The target is a DUF3024 domain-containing protein from Bacillota.

Target sequence: MVLNELIRRRVEKLLGDYCENRIPMHVRNKIKLGYGIRGNSVTLFEERKSYQGEEWIKTNIAQFRYNQDDNKWSLYWWRHTGRWYRYEDVKPNSNFEVLLEEVEKDPLCIFWG

Starting minibinder: MKLSFEEIERLREALEILREIRSALIMSEDVDDEALEIVHDISSRIKRIRDKAYDENPDYYREYRRERRER

Predicted complex (target, then binder):
Amino acid sequence: MVLNELIRRRVEKLLGDYCENRIPMHVRNKIKLGYGIRGNSVTLFEERKSYQGEEWIKTNIAQFRYNQDDNKWSLYWWRHTGRWYRYEDVKPNSNFEVLLEEVEKDPLCIFWG
Amino acid sequence: MKLSFEEIERLREALEILREIRSALIMSEDVDDEALEIVHDISSRIKRIRDKAYDENPDYYREYRRERRER
Repeated sequence: MVLNELIRRRVEKLLGDYCENRIPMHVRNKIKLGYGIRGNSVTLFEERKSYQGEEWIKTNIAQFRYNQDDNKWSLYWWRHTGRWYRYEDVKPNSNFEVLLEEVEKDPLCIFWG
Repeated sequence: MKLSFEEIERLREALEILREIRSALIMSEDVDDEALEIVHDISSRIKRIRDKAYDENPDYYREYRRERRER
């Protein structure tokens, strides 16, 4: 399944702005935020340059999964087990911005820690 | 592992402090790659402790997270 075009464009605008505004210009040669859309899943990640090399290291931050059956997004967080776990602390929500705000507020220090 | 709500809150506070330190490192004119890597590594190790607690006592910590989030 893939995102509806209107939904995809909204997500791209919101995450594009979020990623561009969060990282200061002078550090973008070392740290940058990005996102990817694959099917109904939208993944927010951070990349940074490795200390000992020229390689970029990717750190998963959050994943937003769209369920077409109820038209709601669910939020997932990345654990060191190498798996996405559902962020049960917030219920699925039709408004993507509500979940993005939860990621930004990060009241439990699990997204940006 | 079953840390009290106060004890698990200390881990959250430690992560918040490390996030503040990382922000300060990023805002400096000469961003130090080694310092950033060290802060990330320390944060990752603290997260492993939290994740272990959450996995071993999920209902107990679900209540902690509900209360903390509502503050």

All structures and binding outcomes here are predicted, not measured.

Q: Binder Ser44 (helix 2) has no steady partner, Asp55 (helix 2) salt-bridges target Arg79, and Arg65 (helix 3) pairs with target Asp89 beside Leu108. What do Ser44Met, Asp55Gln and Arg65Val do?

A: They are predicted to impair binding and are dropped. Met44 finds no partner, Gln55 only grazes the target, and Val65 keeps just target Leu108. Losing both salt bridges is the likely cost.

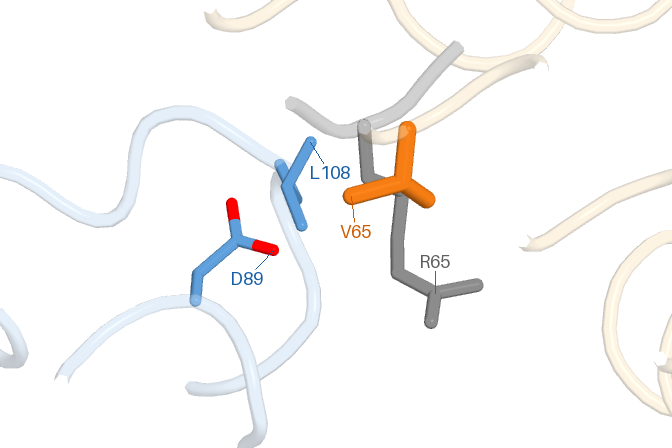
Arg65Val near target Asp89 and Leu108, with the old side chain gray, the new orange and target residues blue. Here and below, any dashes link polar atoms that lie close in one sampled model; the text counts only contacts that most of the models share.

Q: Met27 (helix 1) touches target Pro24. In helix 2, Asp33 salt-bridges target Lys30, and Arg50 hydrogen-bonds to the target's Cys109 backbone. How do Met27Tyr, Asp33Gly and Arg50Tyr fare?

A: They are predicted to diminish binding sharply. Tyr27 keeps its contact, Gly33 loses the bridge, and Tyr50 bonds to the target's Leu108 backbone instead. No single change can be blamed.

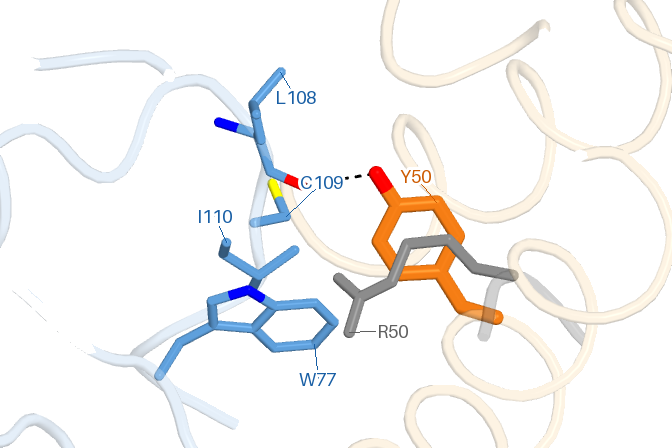
Arg50Tyr with target Trp77, Leu108, Cys109 and Ile110.

Q: Arg12 (helix 1) lies against target Leu108 and Cys109, while Asp33 and Arg69 (helix 3) salt-bridges target Lys30 and Glu102, respectively. What follows from Arg12Lys, Asp33Glu and Arg69Met?

A: The variant is predicted to impair binding severely. It cannot be placed reliably on the target, so contacts offer no explanation, though only Arg69Met removes a charge.

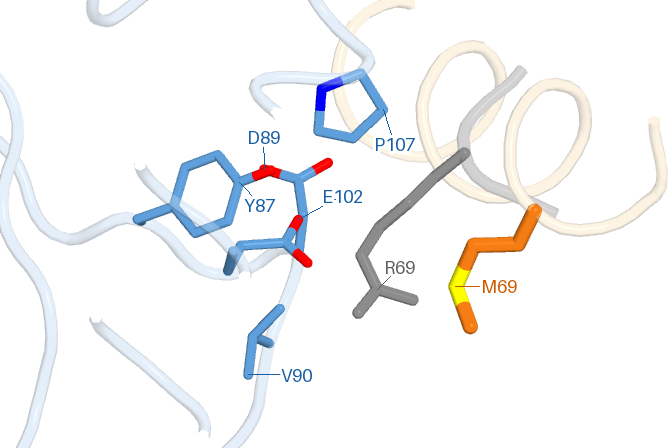
Arg69Met, laid onto the earlier pose, near target Asp89, Glu102 and Pro107.

Q: Leu15 (helix 1) grazes target Cys109, Asp33 pairs with target Lys30, and His40 (helix 2) hydrogen-bonds to target Arg48. What about Leu15Tyr, Asp33Glu and His40Ile?

A: These are predicted to diminish binding. Tyr15 gains bonds to the backbone of target Trp112 and Gly113, but Glu33 forms no salt bridge and nonpolar Ile40 loses the hydrogen bond, which may outweigh that gain.

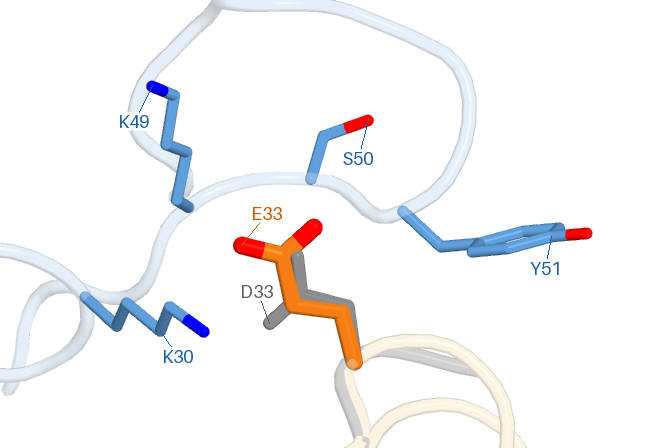
Asp33Glu beside target Lys30 and Tyr51.

Q: Asp51 (helix 2) and Asp55 meet target Arg79, and Arg68 (helix 3) touches target Leu108. What happens with Asp51Thr, Asp55Tyr and Arg68Met?

A: Predicted binding is about unchanged, so the start remains the best design so far. Thr51 contacts target Trp77 and Ile110, Tyr55 rests against target Trp77, Arg79 and Tyr85, and Met68 disengages. New packing may offset the lost salt bridge.

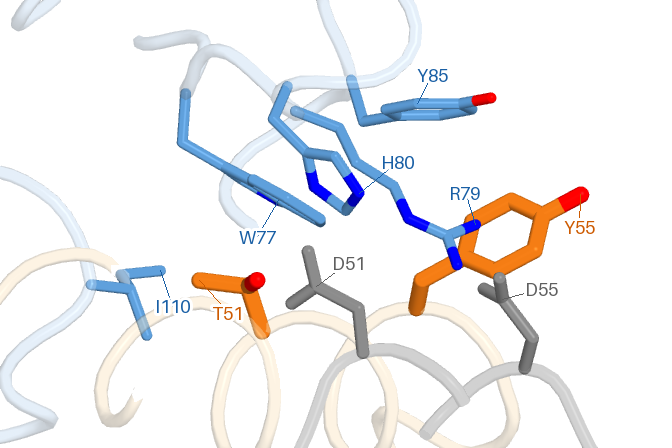
Asp51Thr and Asp55Tyr with target Trp77, Arg79, Tyr85 and Ile110.

Q: Binder Arg48 (helix 2) touches target His80, and Arg50 contacts target Cys109 and Ile110. What do Arg48Tyr and Arg50Gln do?

A: They are predicted to improve binding, and both are kept. Tyr48 lies against target His80, Gln50 bonds to the target's Leu108 backbone, and binder Lys47 gains a bond to the target's Ile110 backbone. Less positive charge near target Arg79 may help, though neither change is isolated.

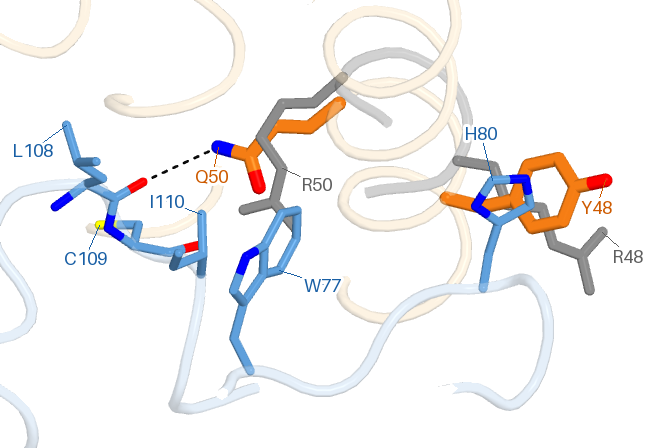
Arg50Gln and Arg48Tyr with target His80, Leu108, Cys109 and Ile110.

Q: Ile26 (helix 1) nestles among target Pro24, Val27 and Ile31, His40 bonds to target Arg48, and Lys52 (helix 2) skims target His80. How do Ile26Ser, His40Trp and Lys52Asn fare?

A: They are predicted to diminish binding greatly, and no dependable complex emerges. Serine may leave the hydrophobic patch uncovered, or tryptophan may be too bulky.

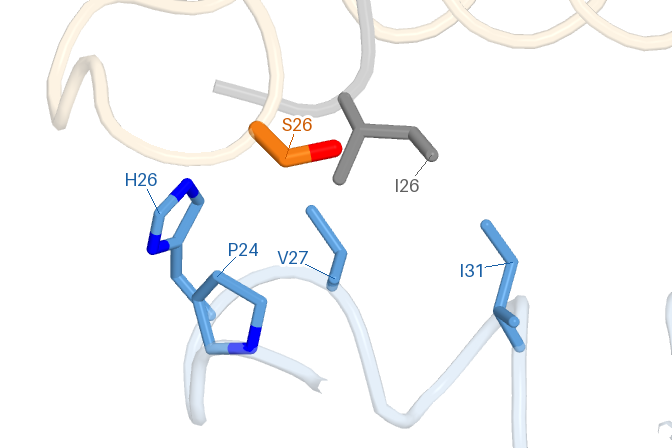
Ile26Ser with target Pro24, Val27 and Ile31.

Q: Leu15 now contacts target Cys109, Asp51 salt-bridges target Arg79 and hydrogen-bonds to target His80, and Arg68 touches target Leu108. What about Leu15Ile, Asp51Val and Arg68Met?

A: This set is predicted to impair binding heavily. Ile15 keeps its contact, Met68 loses its own, and Val51 touches only target Trp77. The lost polar network at position 51 probably matters.

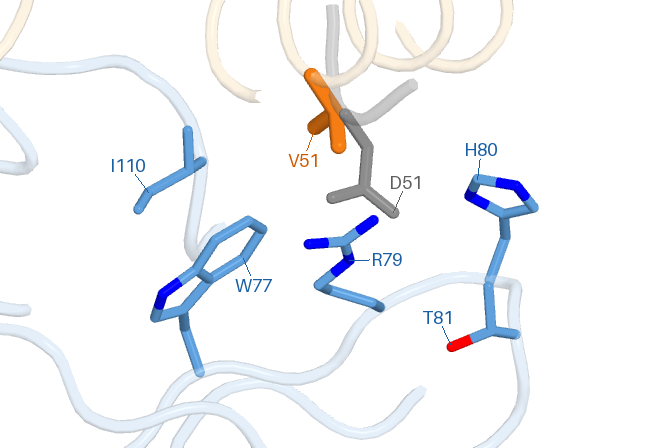
Asp51Val near target Trp77, Arg79 and His80.

Q: Met27 now only skims target Pro24, Asp33 pairs with target Lys30, and Glu34 (helix 2) touches target Tyr51. What comes of Met27His, Asp33Gly and Glu34Arg?

A: They are predicted to boost binding, and all three carry forward. His27 settles against target Pro24, Arg34 retains target Tyr51, and binder Val31 and His40 gain packing. Gly33 gives up its salt bridge, which therefore seems dispensable.

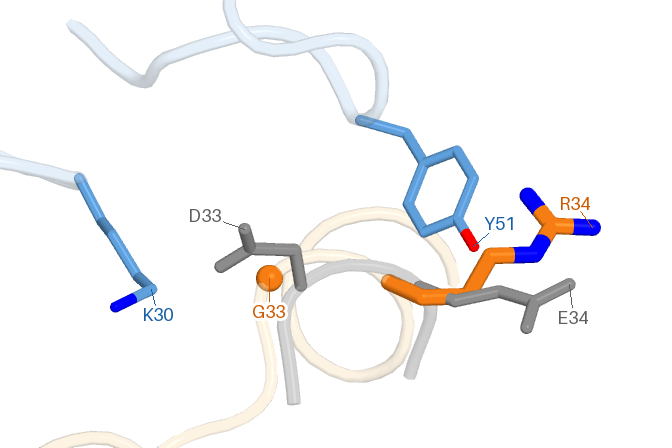
Asp33Gly and Glu34Arg beside target Lys30 and Tyr51.

Q: Ile26 touches target Pro24 and Val27, Gly33 skims target Lys30 and Tyr51, and Gln50 bonds to the target's Leu108 backbone. What do Ile26Asp, Gly33Val and Gln50Met do?

A: They are predicted to diminish binding steeply. Val33 gains packing, but Asp26 scarcely reaches its patch and Met50 loses the hydrogen bond. A charge facing hydrophobic residues is a plausible cause.

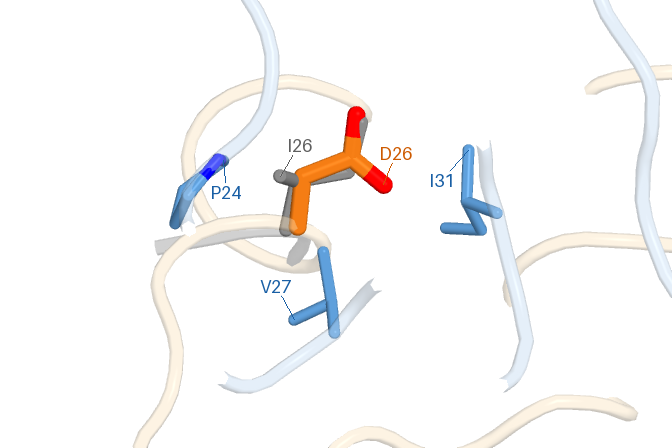
Ile26Asp with target Pro24, Val27 and Ile31.

Q: Asp55 salt-bridges target Arg79 and bonds to target His80, while Arg69 pairs with target Glu102 alongside Asp89 and Pro107. How do Asp55Lys and Arg69Ala fare?

A: The pair is predicted to impair binding severely. Lys55 touches only target Thr81, and Ala69 has no steady partner. Two lost salt bridges, and possibly repulsion from target Arg79, would explain it.

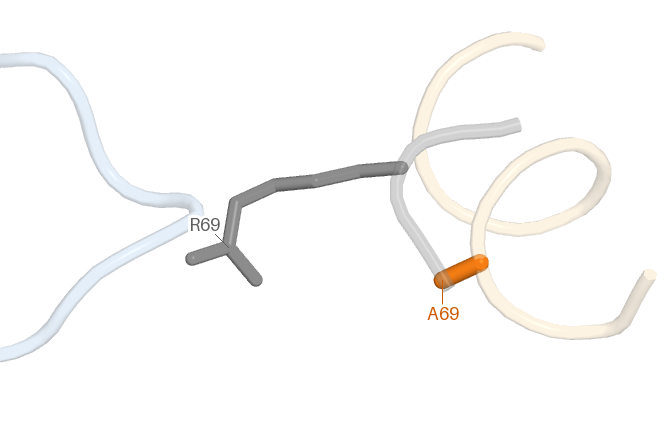
Arg69Ala, with the old binder laid onto the new pose and no target residue close enough to draw.

Q: With the same two salt bridges in place, what about Asp55Tyr and Arg69Gln?

A: These too are predicted to diminish binding greatly. Tyr55 merely rests against target Arg79, and Gln69 disengages. Tyr55 was tolerated earlier alongside Thr51, so suspicion falls on Gln69, although the backgrounds differ.

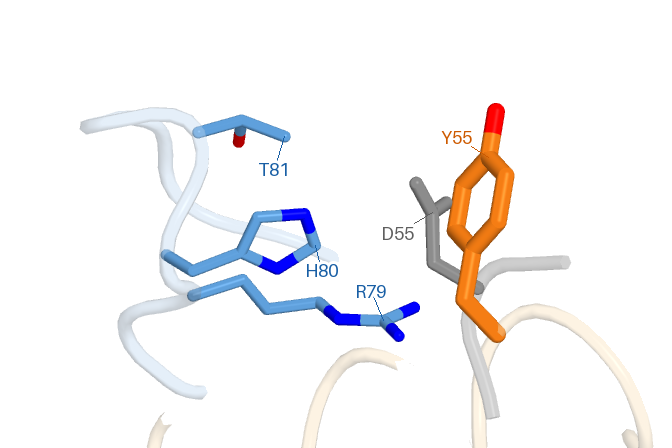
Asp55Tyr near target Arg79, His80 and Thr81.

Q: Glu37 (helix 2) touches target Tyr51, Tyr48 touches target His80, and Arg69 pairs with target Glu102. What follows from Glu37Arg, Tyr48Asn and Arg69Tyr?

A: They are predicted to impair binding sharply. Arg37 and Asn48 make only glancing contact, while Tyr69 keeps its packing but trades the salt bridge for a hydrogen bond. Arg37 may also repel target Arg48.

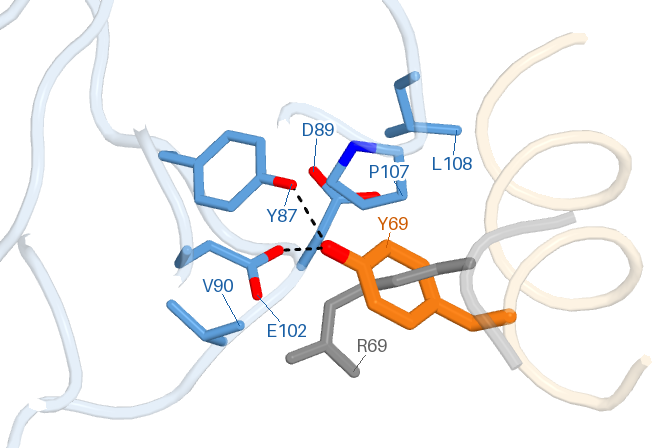
Arg69Tyr with target Asp89, Glu102 and Pro107.

Q: Binder Arg22 (helix 1) salt-bridges target Glu46 but lies near the target's own Arg22. Glu37 touches target Tyr51, and Asp41 (helix 2) has no steady partner. What do Arg22Lys, Glu37Asp and Asp41Asn do?

A: They are predicted to improve binding, giving a new best design so far. Lys22 keeps the bridge without the close like charge. Asp37 salt-bridges target Arg48 and bonds to the target's Tyr51 backbone, Asn41 skims target Arg48, and binder Arg19 switches from target Asp106 to Glu104. Better charge pairing is the likely benefit.

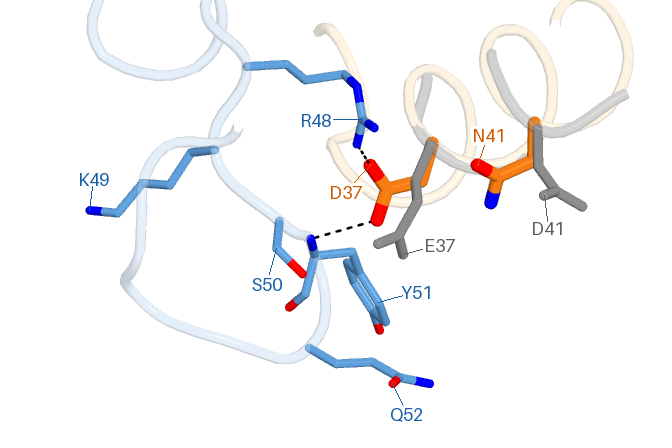
Glu37Asp and Asp41Asn beside target Arg48 and Tyr51.

Q: Ser44 grazes target Gly113, Tyr54 (helix 2) skims target Trp77, Arg79 and Ile110, and Asp55 pairs with target Arg79. What about Ser44Gly, Tyr54Phe and Asp55Lys?

A: The variant is predicted to diminish binding. The binder shifts, bringing Gly44, Phe54 and Lys55 to target His80, Leu108 and Tyr85, respectively. Charge reversal at position 55 may drive the move.

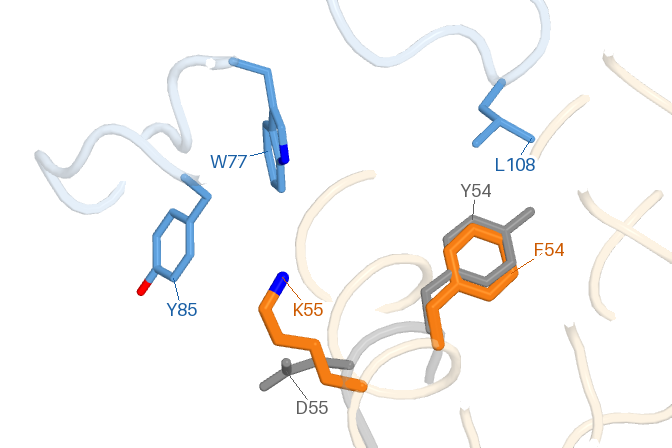
Asp55Lys and Tyr54Phe near target Trp77, Tyr85 and Leu108, with the old binder laid onto the new pose.

Q: His40 contacts target Arg48 and Thr59, Tyr54 is loosely engaged, and Arg69 pairs with target Glu102. How do His40Ser, Tyr54Phe and Arg69Ala fare?

A: Together they are predicted to impair binding. Ser40 still bonds to target Arg48 but loses Thr59, and Phe54 meets target Trp77 and Ile110. Ala69 loses all steady contact, probably the larger cost.

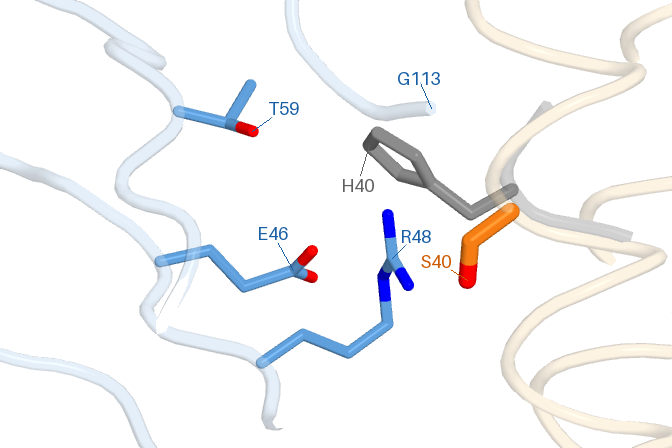
His40Ser with target Arg48 and Thr59.

Q: Neither Arg10 (helix 1) nor Arg62 (helix 3) now has a steady target partner. What happens with Arg10Ala and Arg62Gln?

A: They are predicted to diminish binding greatly. Neither new residue engages the target, so direct contacts do not explain this. Binder Arg19 changes partners, and overall charge or the binder's fold may be involved.

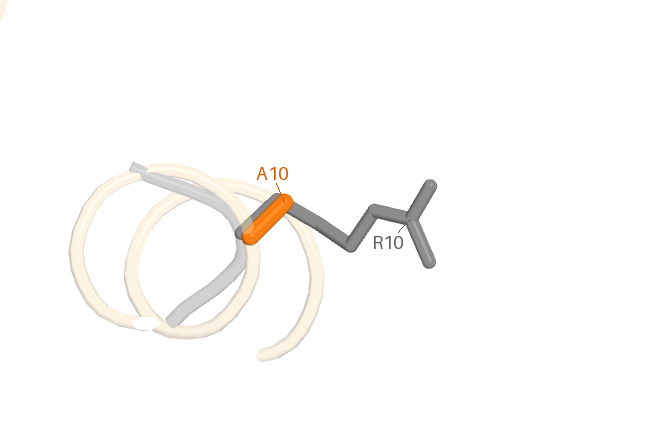
Arg10Ala, with no target residue close enough to draw.

Q: Lys22 pairs with target Glu46, His27 touches target Pro24, and His40 contacts target Arg48 and Thr59. What do Lys22Arg, His27Arg and His40Ser do?

A: They are predicted to impair binding. Binder Arg22 keeps the bridge but approaches target Arg48, Arg27 makes only faint contact, and Ser40 loses target Thr59. Repulsion and thinner packing may both contribute.

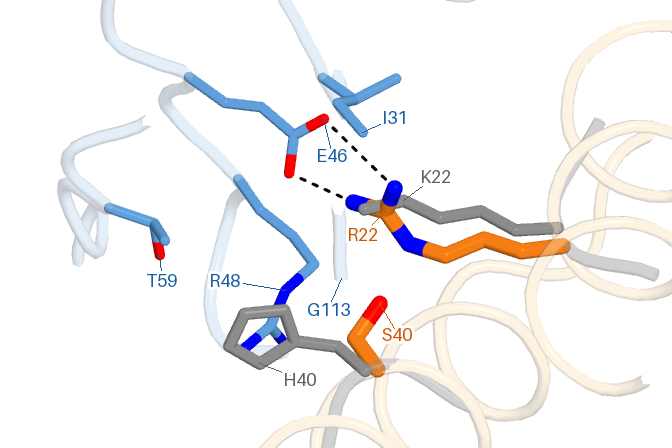
His40Ser and Lys22Arg with target Glu46, Arg48 and Thr59.

Q: Ser23 (helix 1) and Tyr64 (helix 3) lack steady target contacts. What comes of Ser23Asp and Tyr64Phe?

A: The pair is predicted to diminish binding severely. Asp23 stays unpartnered, while Phe64 meets target Pro107 and Leu108, and binder Arg65 loses the latter. This rearrangement may be costly, but the contacts do not clearly explain so large a drop.

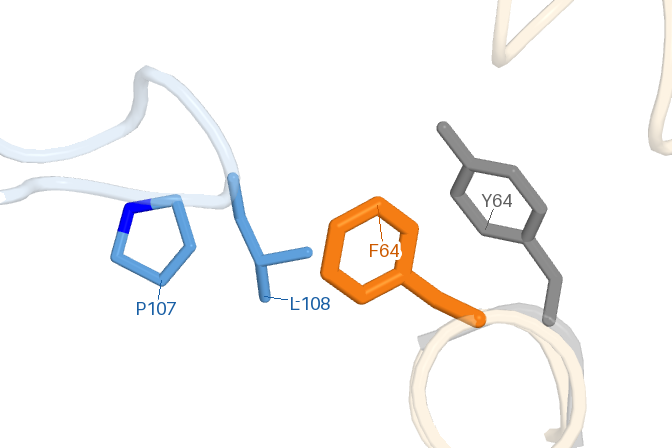
Tyr64Phe beside target Pro107 and Leu108.

The overall best design carries Arg22Lys, Met27His, Asp33Gly, Glu34Arg, Glu37Asp, Asp41Asn, Arg48Tyr and Arg50Gln. Together these are predicted to boost binding greatly over the start, with a confidently modelled interface.

Final sequence: MKLSFEEIERLREALEILREIKSALIHSEDVDGRALDIVHNISSRIKYIQDKAYDENPDYYREYRRERRER

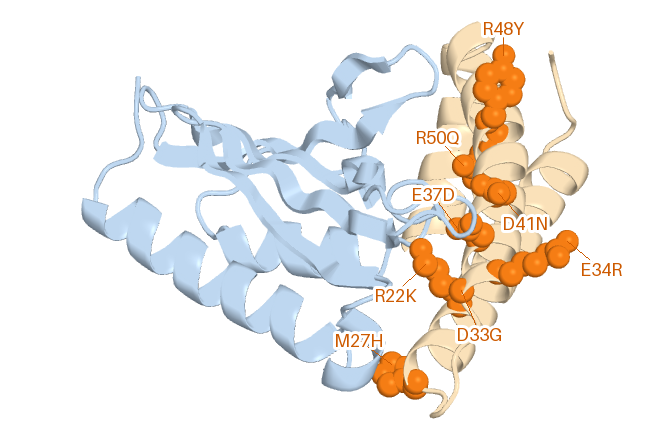
The final complex, target pale blue and binder pale orange, with side chains that differ from the start as orange spheres.

On the binder's first helix, the predictions favor hydrophobic Ile26 against target Pro24 and Ile31, His27 beside it, and lysine at 22 for target Glu46. On helix 2, they favor Asp37 and His40 at target Arg48, aromatic Tyr48 against target His80, and Lys47 and Gln50 bonding to the backbone of the target's C-terminal loop. Acidic Asp51 and Asp55 suit target Arg79, although a threonine and tyrosine pair breaks even in the starting design. On helix 3, long, positive Arg65 and Arg69 suit target Asp89 and Glu102.

Because changes always come in groups, single-position lessons remain inferences. With that caution, the predictions disfavor small polar or acidic residues at binder position 26, lysine at 55, and every tested replacement of His40 or Arg69. They also warn against assuming that residues without target contacts are free to change.